# A helical minibinder against a DUF371 protein

A phenylalanine sits on a loop of our target, a DUF371 domain-containing protein, offering an aromatic ring amid charged and polar neighbours. A 66-residue minibinder meets this surface with two helices.

Target: MEYSFNCYGHENVISRHKTTLEFTKGKNLTLNGDCIVGVNADFDLHSIKKFIASVKSNKKIKITIKNNEKGLKEEIKAKINPDFDSDREMVIRKSDFISKRTLAINADKSAFELNKKLIEFLKGKENKVVVTLRMGWIKLK

Starting binder: QQQEEFNEERLENVIEELQYTARRMQQNQQGGGADGRRFLRTLAEEFQELLRYLQRLLEMRDQQQQ

Every structure and outcome here is computed, and none is measured in a laboratory. Each step is compared with the working design, the best so far, which is initially the starting binder.

## E16R

Problem: If we make E16R, do we lose predicted affinity?

Solution: No, it is about the same. The binder's Glu16, on the first helix, packs against target Thr19. The arginine cannot be placed reliably, so its contacts are unknown. We keep glutamate.

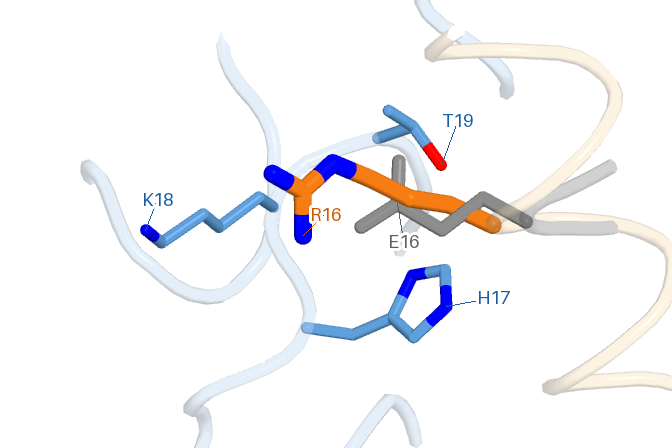
E16R beside target His17, Lys18 and Thr19, with the old side chain gray, the new one orange and target residues blue. Only one of the repeated predictions is pictured each time, with dashes for its possible hydrogen bonds; the text counts only contacts that most of the models share.

## N13Q+L50Q

Problem: Is N13Q+L50Q likely to strengthen binding?

Solution: No, it is probably neutral. Binder Asn13 rests on target Ser95, and Leu50, on the second helix, rests on the target's loop phenylalanine, Phe97. Both glutamines have uncertain positions, leaving the result unexplained. Neither is retained.

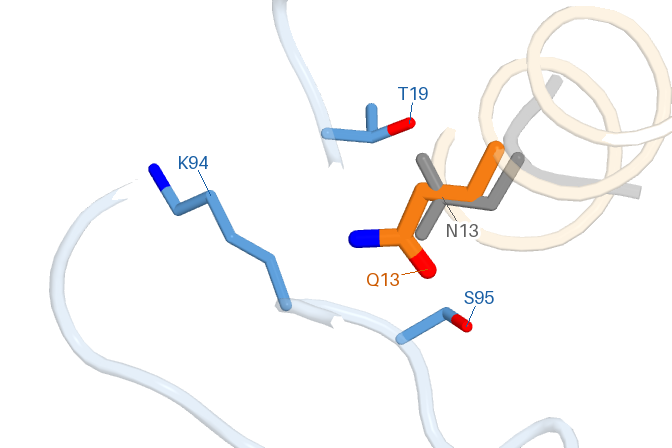
N13Q with target Thr19, Lys94 and Ser95.

## Q2I+L50D

Problem: Does Q2I+L50D cost us anything in modelled binding?

Solution: Yes, the prediction is worse. Binder Gln2, in a terminal loop, only grazes target Asp96, while Leu50 lies against Phe97. Neither new side chain is placed with confidence. A short, charged aspartate may suit that ring poorly, but we cannot separate the replacements, and we drop both.

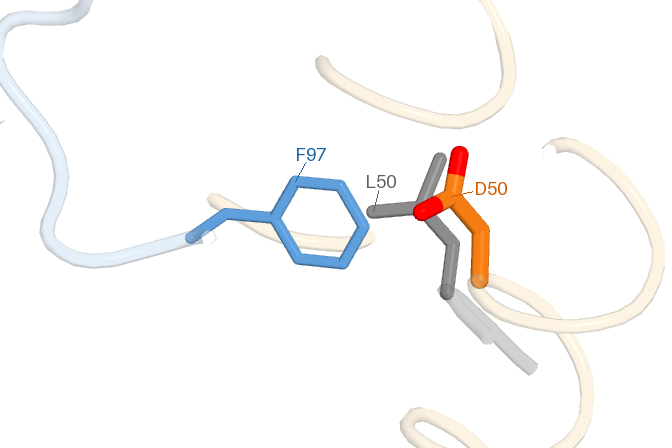
L50D with target Phe97.

## Y20E

Problem: Is Y20E predicted to be favourable or unfavourable for binding?

Solution: Neither; it looks neutral. Binder Tyr20 packs on target His17 and Cys35 and hydrogen-bonds to Glu22. Glutamate keeps only the His17 contact and approaches the like charge of target Asp34. The contacts do not explain why this is tolerated. Tyrosine stays.

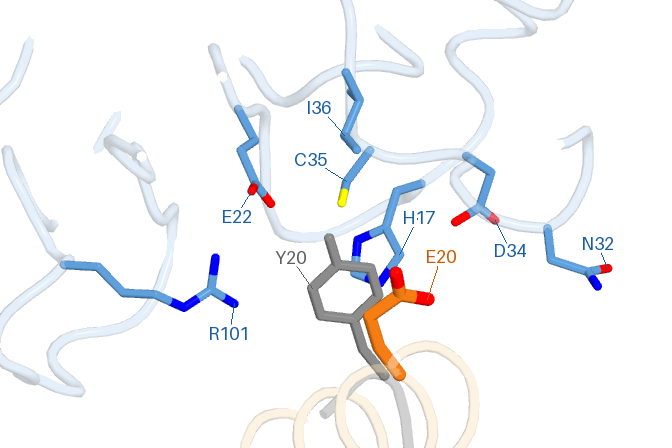
Y20E among target His17, Glu22, Asn32, Asp34, Cys35, Ile36 and Arg101.

## E16R+R23M

Problem: Does E16R+R23M hurt or help predicted binding?

Solution: Neither. Binder position 16 trades packing on target Thr19 for a brush with Lys18. At position 23, methionine gives up a salt bridge to target Asp34 and hardly reaches Asn32. That bridge appears dispensable, perhaps because water competes well for surface charges. We adopt neither replacement.

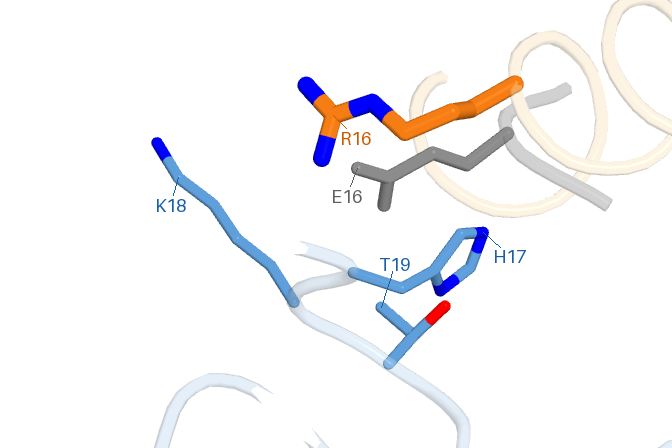
E16R with target His17, Lys18 and Thr19.

## E46S

Problem: Is the E46S variant worth pursuing for binding?

Solution: No, it is predicted to bind worse. Binder Glu46, on the second helix, forms salt bridges with target Arg93 and Arg101, packs on Phe97 and Ser99, and hydrogen-bonds to Ser99. Serine's placement is uncertain, but it presumably lacks the reach and charge for this network. Glutamate stays.

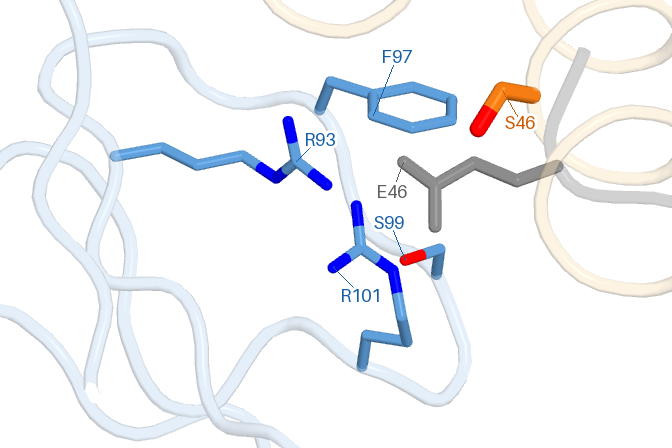
E46S, laid onto the earlier design's pose, with target Arg93, Phe97, Ser99 and Arg101.

## R10Q

Problem: If we make R10Q, does computed affinity fall?

Solution: No, it holds. Binder Arg10, on the first helix, forms a salt bridge with target Asp96, whereas glutamine merely skims Ser95, Asp96 and Asn106. Binder Asn13 and Glu17 gain packing on target Thr19 and Thr20 respectively, while Glu46 loses its Phe97 contact. These changes may cancel out. The working design is unchanged.

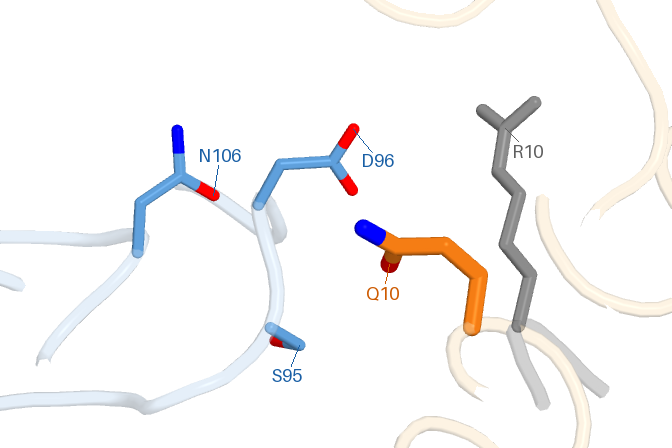
R10Q with target Ser95, Asp96 and Asn106.

## E49S

Problem: Is E49S likely to strengthen binding?

Solution: No, it probably makes little difference. Binder Glu49 packs on target Phe97, and the serine has no dependable position. Tolerance of so short a side chain suggests that this contact contributes little. We keep glutamate.

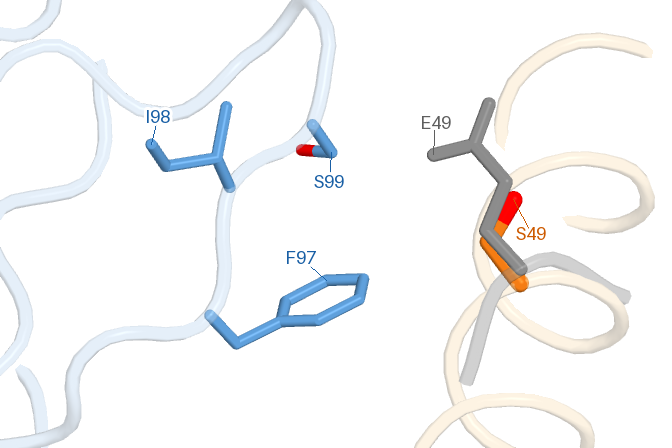
E49S with target Phe97, Ile98 and Ser99.

## E46K

Problem: Does E46K cost us any predicted binding?

Solution: Yes, it fares worse. The model cannot settle where lysine sits, but it replaces the binder's acid between target Arg93 and Arg101 with a positive charge. Lost attraction, perhaps with added repulsion, is a plausible cause. We reject it.

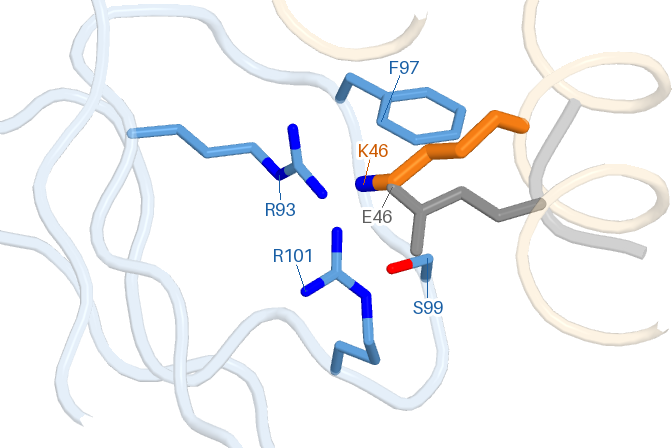
E46K, laid onto the earlier design's pose, with target Arg93, Phe97, Ser99 and Arg101.

## R10N

Problem: Is R10N expected to be favourable or unfavourable for binding?

Solution: Favourable, and by a large predicted margin. In place of arginine's salt bridge, binder Asn10 hydrogen-bonds to both the side chain and backbone of target Asp96. Binder Tyr20 also gains a hydrogen bond to the backbone of target Asp34.

The packing changes at binder Asn13, Glu17 and Glu46 match those with R10Q, so they are unlikely to explain the gain alone. Asparagine is one methylene shorter than glutamine, which seems to put its amide at the right distance from Asp96. R10N enters the working design.

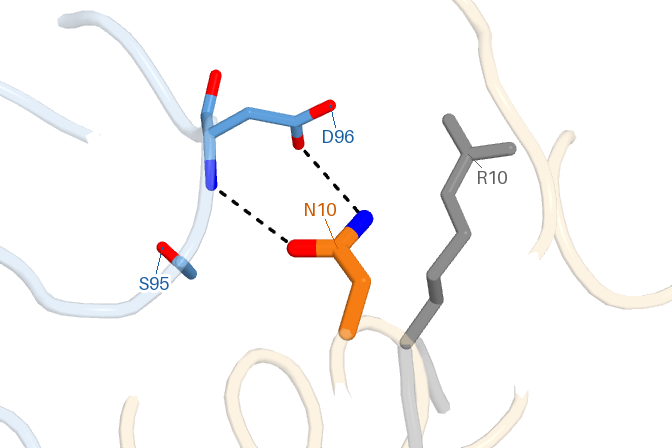
R10N with target Ser95 and Asp96.

## D35N

Problem: Does D35N hurt or help modelled binding?

Solution: Neither. Binder Asp35, on the second helix, forms a salt bridge with target Arg88, while the uncharged asparagine makes no lasting contact. This bridge, too, seems to add little. Aspartate stays.

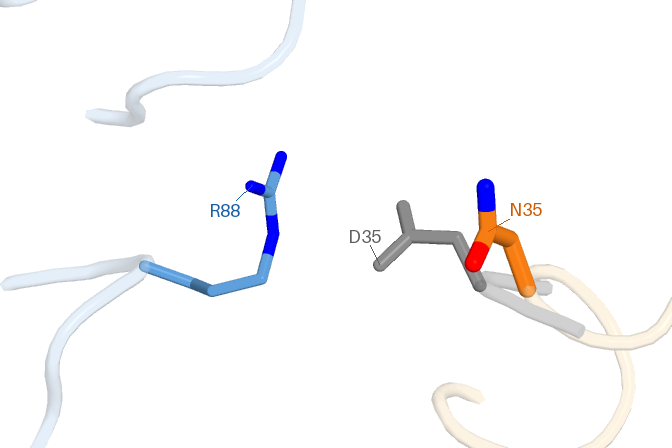
D35N with target Arg88.

## Y20H+D35E

Problem: Is the Y20H+D35E variant worth pursuing for binding?

Solution: Yes, it is predicted to bind better. In the working design, Tyr20 packs on target His17, Asp34 and Cys35, hydrogen-bonding to the Asp34 side chain and the backbones of Asp34 and Cys35. The smaller histidine keeps the His17 and Cys35 packing and the Asp34 side-chain bond.

Binder Glu35 preserves the bridge to target Arg88 but nears the like charge of Glu89, and binder Glu46 regains its Phe97 contact. These mixed changes offer no clear explanation, and neither replacement can take the credit alone. Both join the working design.

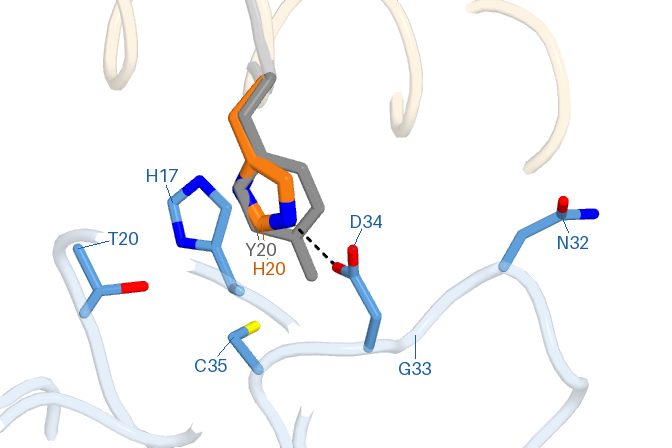
Y20H among target His17, Thr20, Asn32, Gly33, Asp34 and Cys35.

## L50M

Problem: If we make L50M, do we lose predicted affinity?

Solution: No, it is kept. Methionine packs on target Phe97 as leucine does, and binder Arg24 picks up a contact with target Cys35. Either nonpolar side chain appears to suit the ring, so leucine stays.

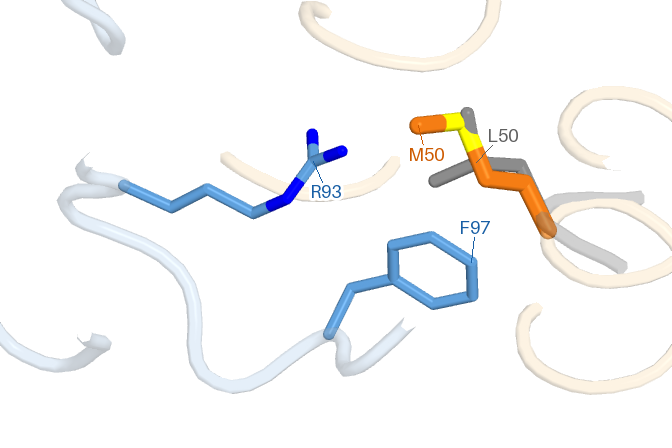
L50M with target Arg93 and Phe97.

## N10P

Problem: Is N10P likely to strengthen binding?

Solution: No, it probably weakens it greatly. Proline loses both hydrogen bonds to target Asp96 and makes no steady contact. Binder Glu17 also loses its packing on target Thr19, and binder Arg38 its packing on Arg88. Proline cannot donate a hydrogen bond and may distort the first helix. We keep asparagine.

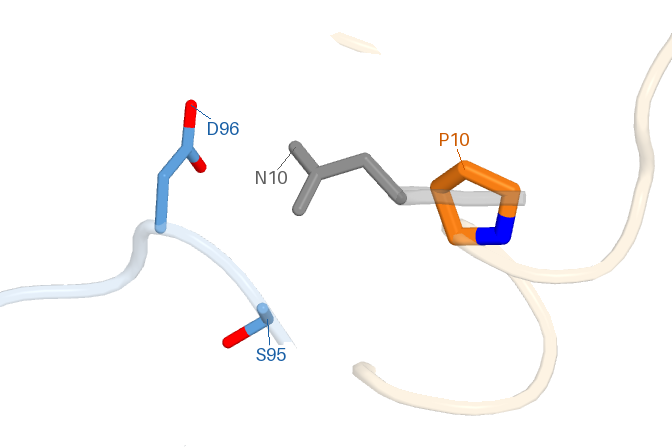
N10P with target Ser95 and Asp96.

## Y53K

Problem: Does Y53K cost us anything in computed binding?

Solution: Yes, a great deal. Binder Tyr53, on the second helix, hydrogen-bonds to target Asp96 and packs on Asp96 and Phe97. Lysine scarcely reaches Phe97, and the binder shifts, breaking the bonds from Asn10 to Asp96. New contacts, including a bridge from binder Arg23 to target Asp34, do not compensate. Tyrosine's ring and hydroxyl seem to hold the pose, so it stays.

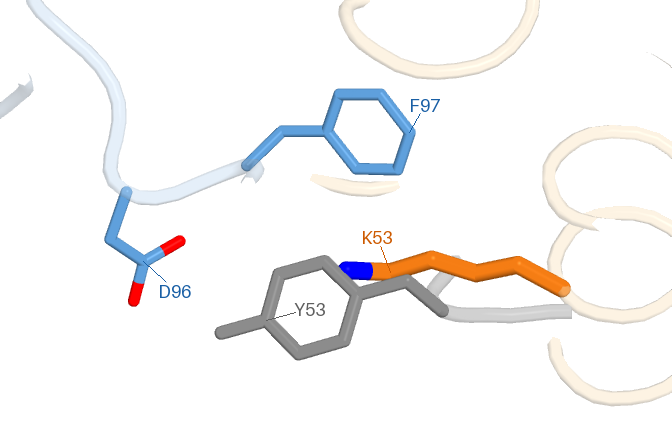
Y53K with target Asp96 and Phe97.

## E46L

Problem: Is E46L predicted to be favourable or unfavourable for binding?

Solution: Strongly unfavourable. Leucine's position is unresolved, but it can form neither the salt bridges to target Arg93 and Arg101 nor the hydrogen bond to Ser99. Serine, lysine and leucine all lack a carboxylate, which is probably what matters here. We keep Glu46.

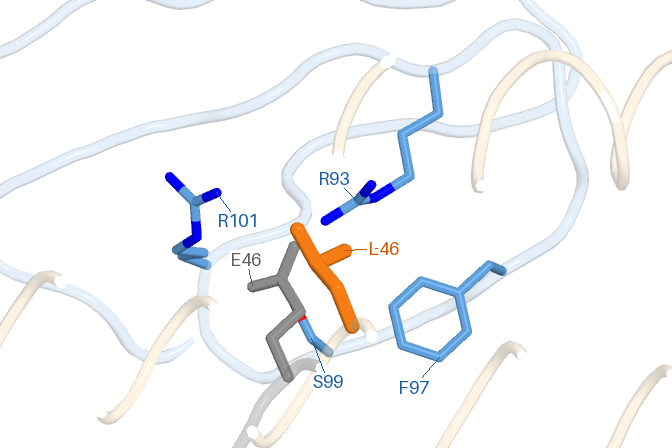
E46L, laid onto the earlier design's pose, with target Arg93, Phe97, Ser99 and Arg101.

## E16H

Problem: Does E16H hurt or help predicted binding?

Solution: It hurts. Binder Glu16 now hydrogen-bonds to target His17 and packs on His17 and Thr19. Histidine keeps only Thr19, which binder Glu17 stops touching. Losing His17 may explain the drop; arginine was tolerated in the starting binder, where Glu16 had no such bond to lose. Glutamate stays.

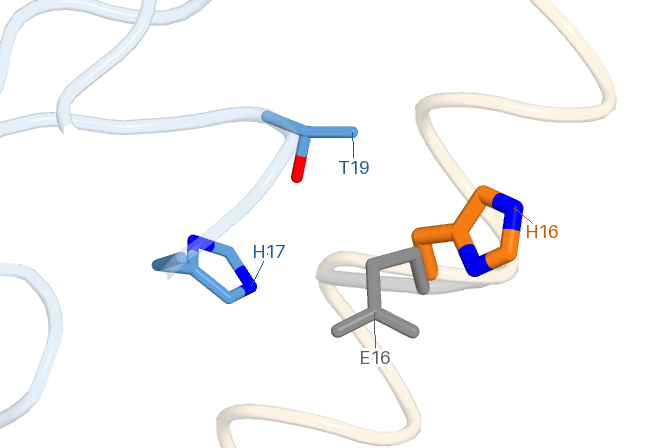
E16H with target His17 and Thr19.

## What this target wants

The best design carries R10N+Y20H+D35E. Its predicted binding is far better than the starting binder's, and its interface is modelled with confidence.

Final binder: QQQEEFNEENLENVIEELQHTARRMQQNQQGGGAEGRRFLRTLAEEFQELLRYLQRLLEMRDQQQQ

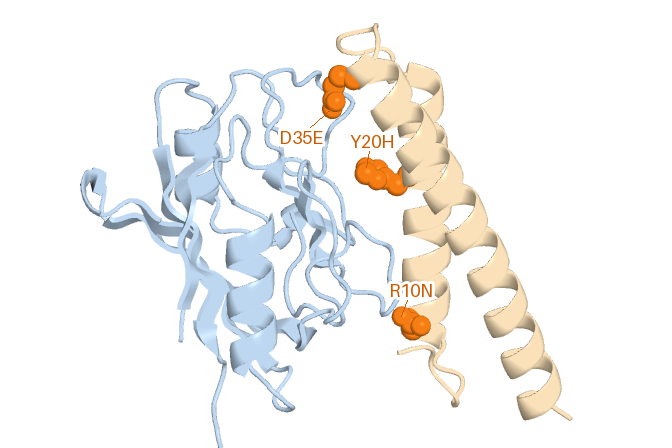
The whole final complex, with the target pale blue, the binder pale orange and side chains that differ from the start as orange spheres.

The predictions favour three anchors on the binder: a short amide at position 10 bonding to target Asp96, a glutamate at 46 bridging Arg93 and Arg101, and a tyrosine at 53 against Asp96 and Phe97. They also favour Glu16 beside target His17, and His20 and Glu35 as a pair. Leucine or methionine serves at 50, against Phe97. Binder positions 23 and 49 look more forgiving, although they are tested only in the starting design.

The same predictions argue against proline at 10, histidine at 16, lysine at 53, removal of the acid at 46 and, less certainly, aspartate at 50.